Editing a minibinder against a putative Circoviridae replication protein

The target is a putative viral replication protein from Circoviridae sp.

Target sequence: MSKQVIGRTFIGTLNNPTEHYPDITPAEYLEAWRTRAGAEYVTGQLEKGQEGTVHIQFFVQWKKPTKKAITALKKHCKHAHFELVKVNNGADDYCNKEDTRVEGPWEYGLKPARKNLKGDTRRRNE

Starting binder: MRERYRRMLESSGIEGDPAEVERVIALFEEIARRGGEEARRAAARAFFLSPSREALERALQAILSQ

A model of the two together, with the target as the first chain:
Amino acid sequence: MSKQVIGRTFIGTLNNPTEHYPDITPAEYLEAWRTRAGAEYVTGQLEKGQEGTVHIQFFVQWKKPTKKAITALKKHCKHAHFELVKVNNGADDYCNKEDTRVEGPWEYGLKPARKNLKGDTRRRNE
Amino acid sequence: MRERYRRMLESSGIEGDPAEVERVIALFEEIARRGGEEARRAAARAFFLSPSREALERALQAILSQ
Repeated sequence: MSKQVIGRTFIGTLNNPTEHYPDITPAEYLEAWRTRAGAEYVTGQLEKGQEGTVHIQFFVQWKKPTKKAITALKKHCKHAHFELVKVNNGADDYCNKEDTRVEGPWEYGLKPARKNLKGDTRRRNE
Repeated sequence: MRERYRRMLESSGIEGDPAEVERVIALFEEIARRGGEEARRAAARAFFLSPSREALERALQAILSQ
């Protein structure tokens, strides 16, 4: 059995997105993880690495009890690289960092609740 | 143009019966021919978010009805 890393939460990286999806904006690429791949939540942005390579950096999560193998994620996008997030210690913040951002961030779906969140507009009072 | 669509479909797991894939590609080509590049790109973006041959057919009919 060709078994790989399995979980419900991943960080993804799509290098050179225009090369693979010339008709699709980064926002639409991210949204499709919800609309087509069934993710509960996705967020990410277009980033530029130090070598000038443009990539989409994103966080994607499915609702319990759904589990996905990386091979299943690759069926949705074979060009992306994925890393399992076993414990979310800010992986979604990593995908929204401002210092490498070219465009974005975008988010779709039901954002998971987080403790000690700063800059989040979900809390208006208190 | 056809290979561009084929690669997108394969890369995104939007594949299935080869005859269905060819019908989808033909629809994109006809939408481009009749509605121009803007219509083709809008159709490709919508299809990427929610694949539907029927939606492409409706988009083409709307173009032809102008």

Every structure and outcome here is computed, and none has experimental confirmation.

The R40G/F48W/L49M variant is a drop, predicted to bind far worse than the starting design. All three edits fall in the binder's third helix. Originally, R40 forms a salt bridge with target D23, F48 sits against target Y21, I24, Y29 and A32, and L49 rests on target E28, E31 and A32. The variant has no reliable pose, so I can't describe new contacts or single out one edit.

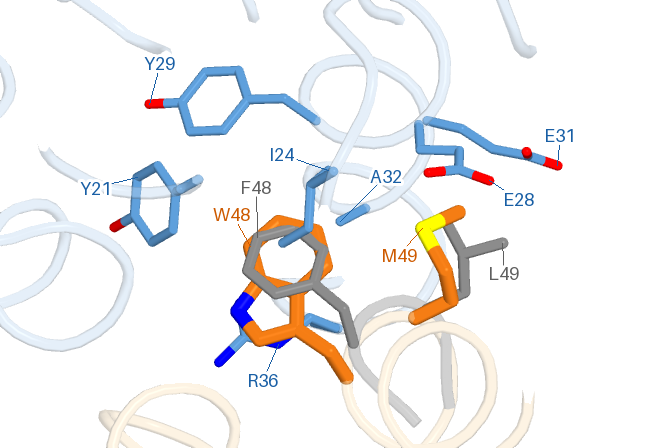
F48W/L49M near target Y21, I24, E28, Y29, E31, A32 and R36, with old side chains gray, new ones orange and target residues blue. Throughout, dashed lines are the polar contacts of just the one model drawn; some don't hold up in repeat predictions, and the text doesn't count them.

Binding-wise, S12E/R40K/R45E is predicted to be severely impaired. Binder S12 had a backbone hydrogen bond to target R36, while R40 and R45 paired with target D23 and E28. Lysine keeps the charge at 40, but glutamate at 45 would face another acid. Repulsion is a reasonable guess, though the variant can't be placed confidently enough to check.

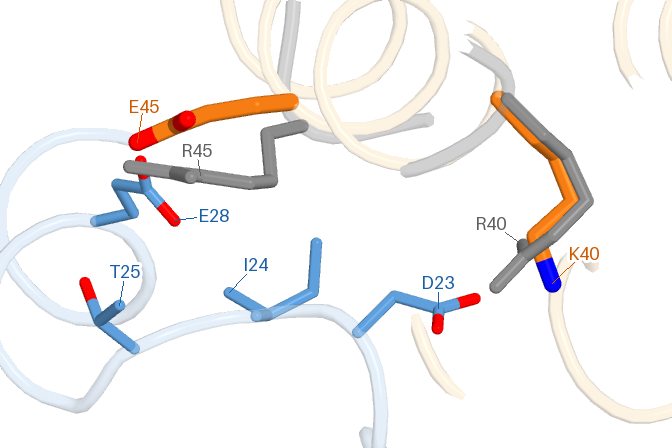
R45E/R40K laid onto the earlier design's pose, near target D23, I24, T25 and E28.

With the starting design still the baseline, L49F lowers predicted affinity. This edit comes alone, so the loss belongs to it. Leucine lies against the target helix at E28, E31 and A32, with a backbone hydrogen bond to T35. The phenylalanine version finds no convincing pose, and I infer that a broad, rigid ring fits that surface less well.

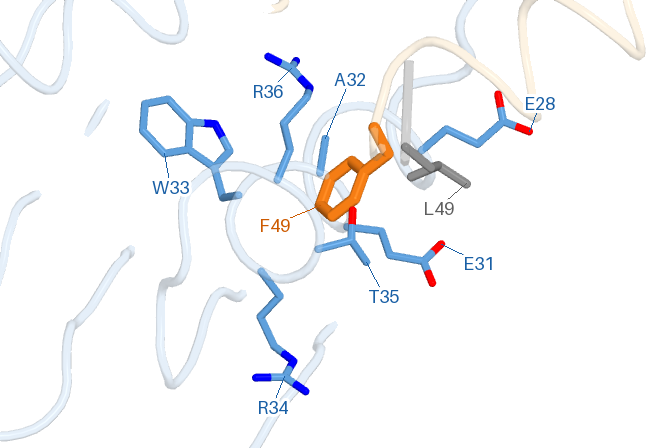
L49F laid onto the earlier design's pose, beside target E28 and E31 through R36.

After R4F/R45N/F48W, modelled binding moves sharply downward. The binder gives up the arginines that pair with target D23 and E28, and it enlarges the ring tucked against target Y21, I24, Y29 and A32. No dependable complex emerges. Tryptophan at 48 has now appeared in two poor variants, but always with other edits.

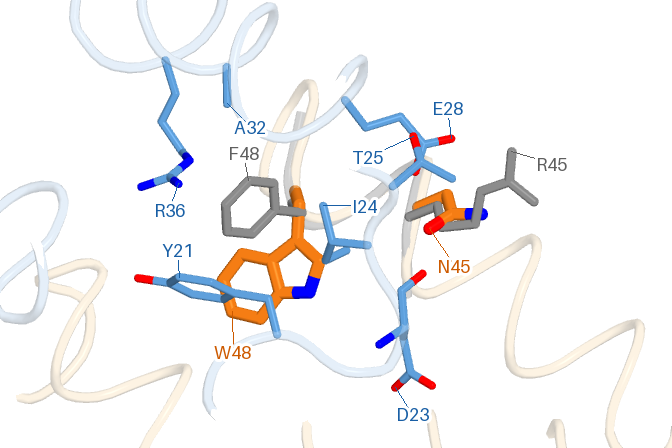
F48W/R45N laid onto the earlier design's pose, near target Y21, D23, I24, E28, A32 and R36.

Engineer in G13A/I14F/G35H, and the target is predicted to find this binder a much looser partner. In the loop after the binder's first helix, G13 shared a backbone hydrogen bond with target K75 and I14 leaned on target R36. Binder G35 had no lasting contact. Glycine allows turns that other residues resist, so the loop may be strained, but the new pose is too uncertain to tell.

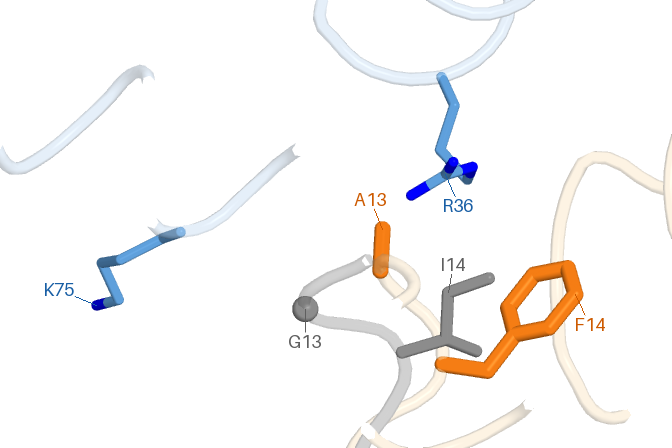
G13A/I14F laid onto the earlier design's pose, with target R36 and K75.

The S12A/I14L/A62E variant is a drop, with weaker predicted binding. Binder residue 12 goes from hydrogen bonding with target R36 to only grazing it, and L14 fails to keep isoleucine's contact with the same arginine. Position 62, in the binder's fourth helix, stays off the interface. The loosened hold on R36 is the likeliest explanation.

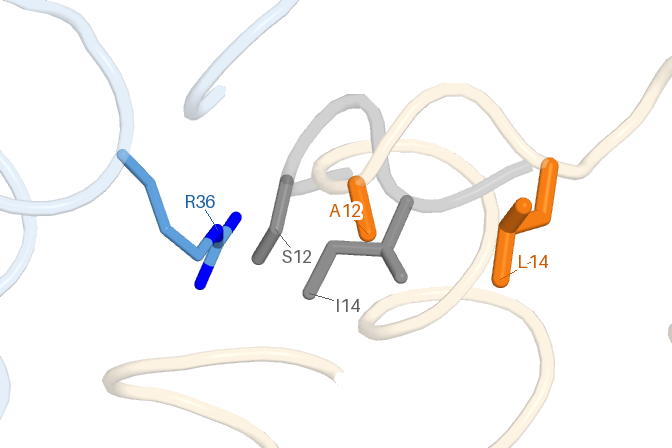
S12A/I14L beside target R36, with the old binder laid onto the new pose.

For M8F/V24I/G35A, predicted binding is improved, making this the best design so far. In the binder's first helix, M8 only brushed target Y21, whereas F8 settles against target I24. Binder F48 also picks up target E28, while R4 loses its contact with target P22. The edits at binder positions 24 and 35, in the second helix, make no steady contact but could stabilize the fold. The added hydrophobic packing is a plausible contributor, though it isn't isolated. All three edits carry forward.

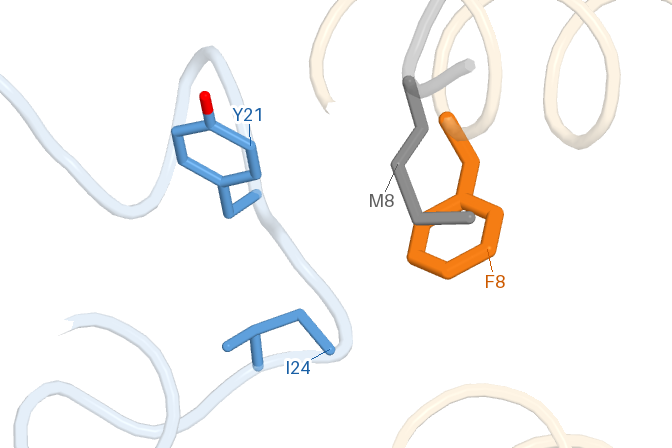
M8F with target Y21 and I24.

Against this new baseline, E10A/R40I/A44V greatly lowers predicted affinity. Binder E10 and A44 had only glancing contacts, with target K78 and I24 respectively, and R40 paired with target D23. The variant has no trustworthy pose. Isoleucine and valine both branch next to the backbone and favor helices less than the residues they replace, but the contacts don't establish a cause.

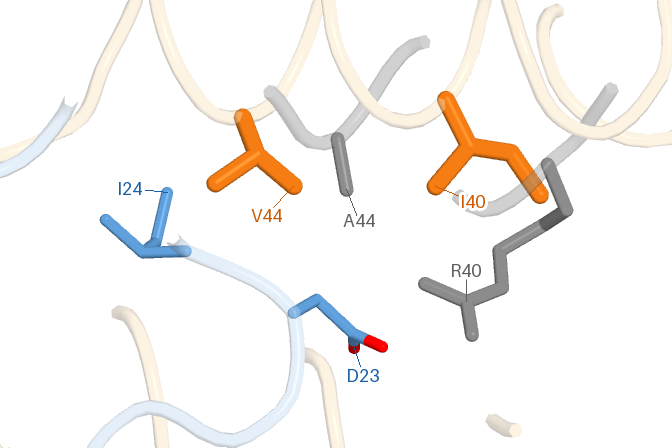
A44V/R40I with target D23 and I24.

Following E10S/S11A/R45W, computed binding falls steeply from the best design so far. Binder S11 lay against target Y21, hydrogen bonding to it through the backbone and also to target H79. Alanine has no hydroxyl to offer there. Tryptophan at 45 can't reproduce the salt bridge to target E28, and E10 only skimmed target K78. The lost polar interactions may matter, although the resulting pose is unresolved.

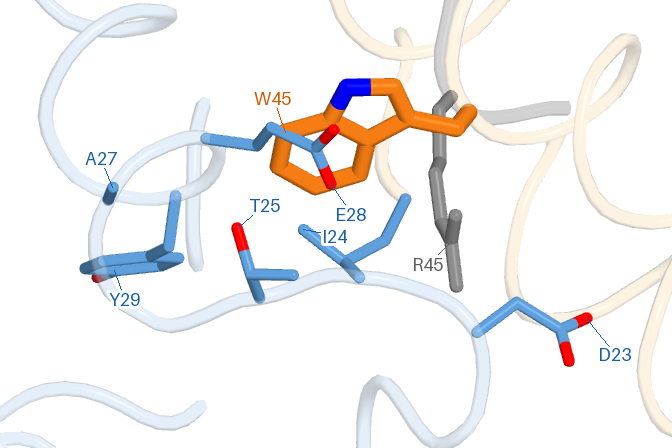
R45W laid onto the earlier design's pose, near target D23, I24, T25, A27, E28 and Y29.

Put in A44I alone, and the target is expected to find an essentially unchanged partner. Binder A44 just reached target I24, and the larger isoleucine rests on target D23. The extra bulk fits but brings no clear benefit in this background, so alanine stays.

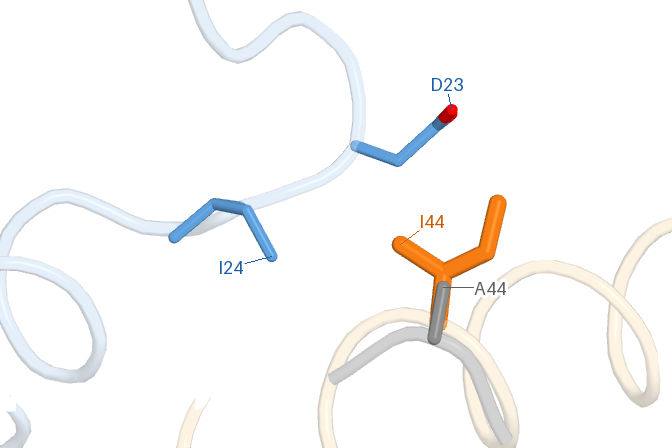
A44I with target D23 and I24.

The I14Q variant is a drop, predicted to bind far worse. Binder I14 made only light contact with target R36, and glutamine makes no steady contact at all. Binder F48 also loses target E28. That is a large penalty for so little visible change. My inference is that isoleucine helps hold the loop in shape, which would also fit the poor variants carrying leucine or phenylalanine here.

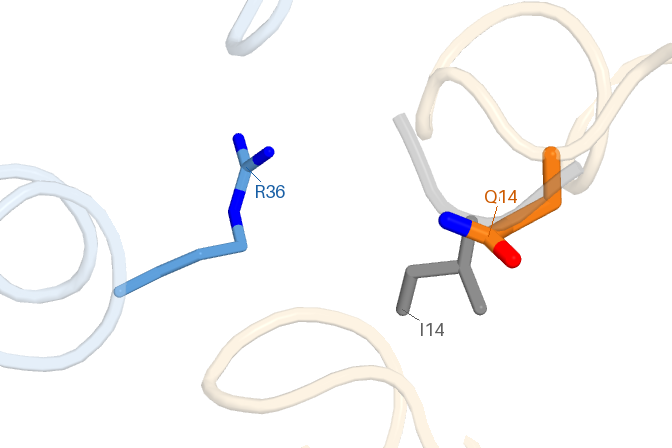
I14Q beside target R36.

In binding terms, R40V/F48Y/L49N is modelled as badly impaired. Besides removing R40's salt bridge to target D23, it adds polarity to both of the binder's central hydrophobic residues. F48 gains a hydroxyl where it met target Y21, I24 and Y29, and L49 becomes an amide where it covered target A32. Burying unpartnered polar groups is costly, which could explain why no convincing pose forms.

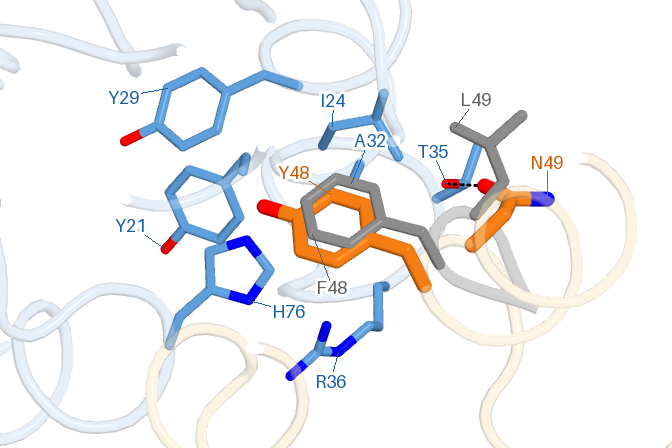
F48Y/L49N near target Y21, I24, Y29, A32, T35, R36 and H76.

Compared with the best design so far, R4E/R40H/L49K sharply lowers predicted affinity. Binder R4 and R40 both paired with target D23, and they become an acid and a mostly neutral histidine. Lysine at 49 might look suited to target E28 and E31, but it sacrifices leucine's compact packing surface. The pose is unreliable, so there is no evidence of a compensating charge pair.

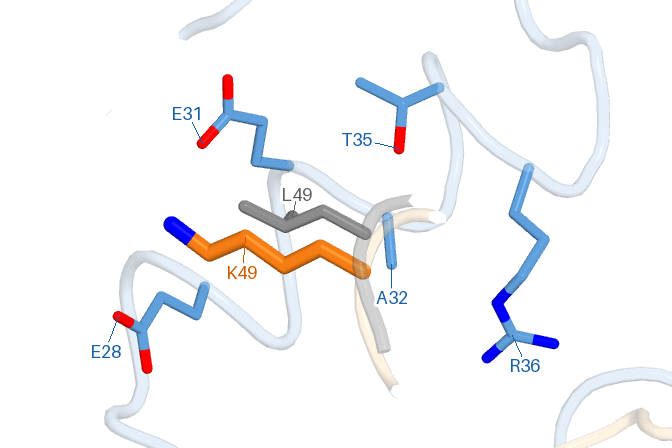
L49K laid onto the earlier design's pose, with target E28, E31, A32, T35 and R36.

With R40Q/R41K/L49I, modelled binding goes a long way down. Binder Q40 hardly reaches target D23, and K41 still touches D23 but lacks the salt bridge R41 made. I49 keeps leucine's contacts and adds packing on target T35, and binder E37 is no longer unfavorably close to D23. Losing both neighboring salt bridges may outweigh these changes, although isoleucine's different shape could also be a problem.

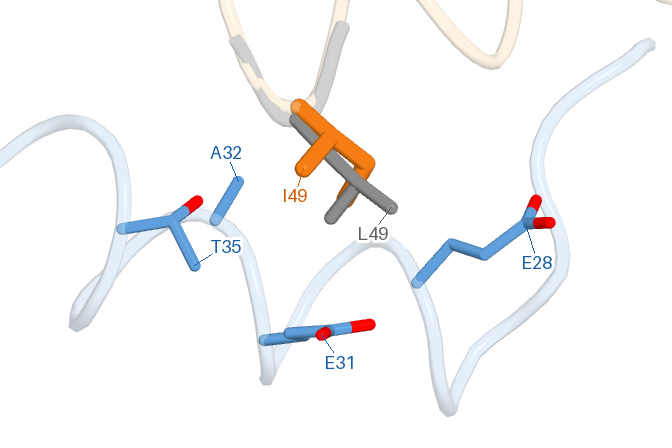
L49I with target E28, E31, A32 and T35.

Add S12A/V21A/R40V, and the target is predicted to find a tighter partner. This becomes the best design so far, with all three edits kept. Binder A12 retains the backbone hydrogen bond to target R36, which needs no serine hydroxyl. Neither A21 nor V40 on the binder has a steady target contact, so R40's salt bridge to target D23 proves dispensable here. Elsewhere, binder S11 gains a hydrogen bond to the backbone of target H20 and I14 packs on target R36, while F8 loses target I24. The first helix and loop may be seated better, but no one edit can take the credit. Both S12A and R40V appeared in losing variants earlier, so a poor combination needn't condemn each of its parts.

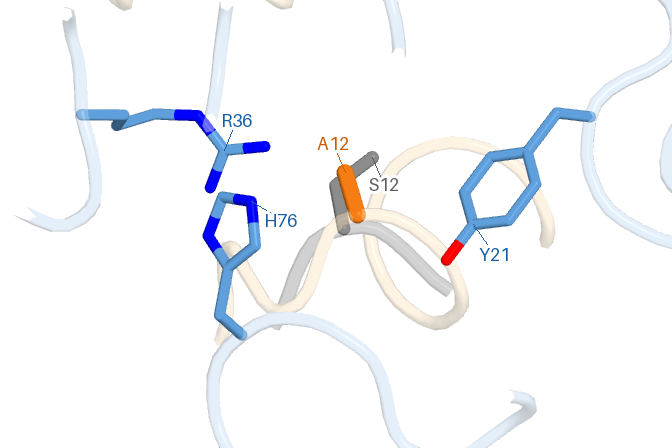
S12A with target Y21, R36 and H76.

The S11H/F48Y/L49V variant is a drop, expected to bind less well. Binder H11 keeps its interactions with target H20 and Y21, but trades the hydrogen bond to target H79 for packing. Y48 loses target Y21 and the backbone hydrogen bond to target R36. The shorter V49 packs on target T35 but no longer covers A32. Even these conservative swaps seem to erode a close fit.

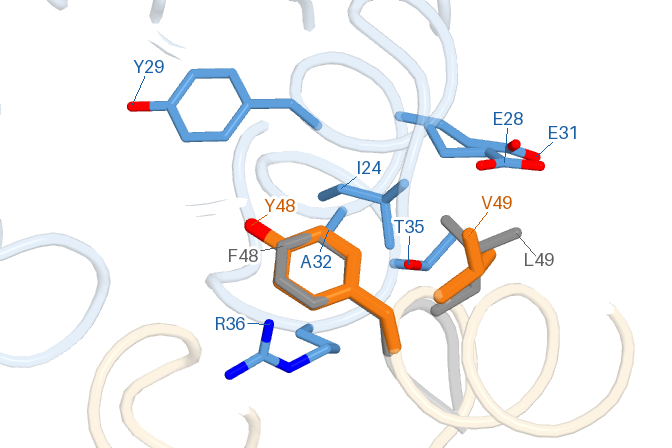
F48Y/L49V with target I24, E28, Y29, E31, A32, T35 and R36.

Binding-wise, A44I on the present background is predicted to be improved, and it is kept in the best design so far. Binder A44 had no steady contact here, whereas I44 packs on target D23, and binder F8 regains target I24. The same edit was neutral before S12A/V21A/R40V. Positions 40 and 44 are a helical turn apart, so perhaps isoleucine is more useful once the long arginine is gone.

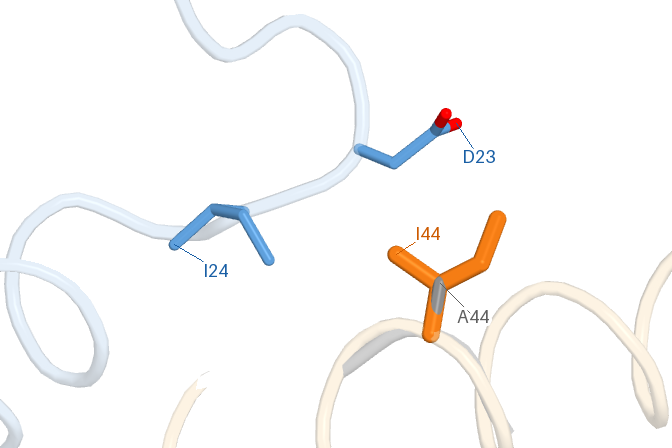
A44I beside target D23 and I24.

Relative to the best design so far, A62E keeps predicted affinity about at baseline, and it isn't adopted. Binder position 62 has no steady target contact with either residue. Binder R41 gains a hydrogen bond to the backbone of target P22, without apparent benefit. This also makes I14L the likelier culprit in the earlier S12A/I14L/A62E variant, though the backgrounds differ.

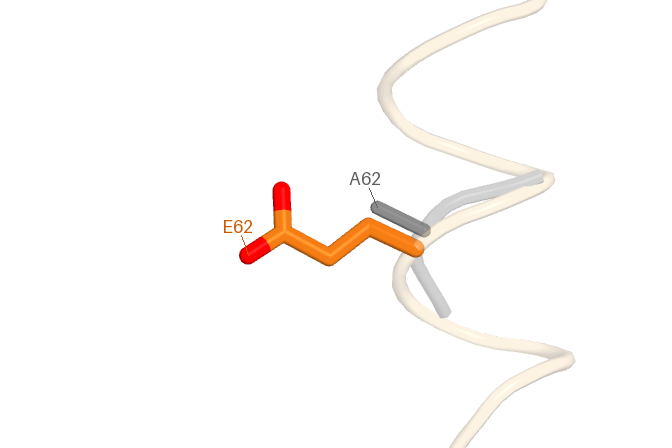
A62E, with no target residue close enough to be drawn.

The best design overall carries M8F/S12A/V21A/V24I/G35A/R40V/A44I. It has a confidently modelled interface and is predicted to bind far better than the start.

Final binder: MRERYRRFLESAGIEGDPAEAERIIALFEEIARRAGEEAVRAAIRAFFLSPSREALERALQAILSQ

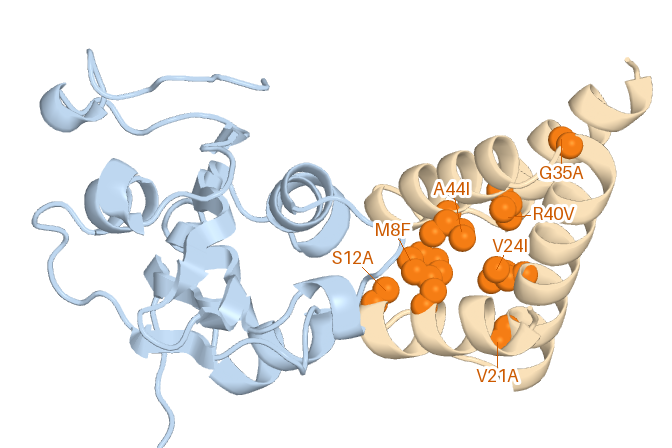
The whole final complex, with the target pale blue, the binder pale orange and side chains that differ from the start as orange spheres.

For this target, the predictions favor a hydrophobic center made of binder F48, against target Y21, I24, E28, Y29 and A32, and L49, against target E28, E31 and A32. Their backbones also hydrogen bond to target R36 and T35. Every variant that altered either one fared worse, although only L49F was tested alone. Beside them, the favored design uses an aromatic at binder position 8 to cover target I24, and isoleucine at 44 to pack on target D23.

Around that center, the predictions favor arginines at binder positions 4 and 41 for target D23 and at 45 for target E28, while position 40 can do without a charge. They also favor serine at 11 for hydrogen bonding around target H20, Y21 and H79, a small residue at 12, and I14 and P51 against target R36. On this evidence, avoid acids facing the target's acidic residues, larger or more polar replacements at 48 and 49, and changes to I14, whose modest contact understates its predicted importance.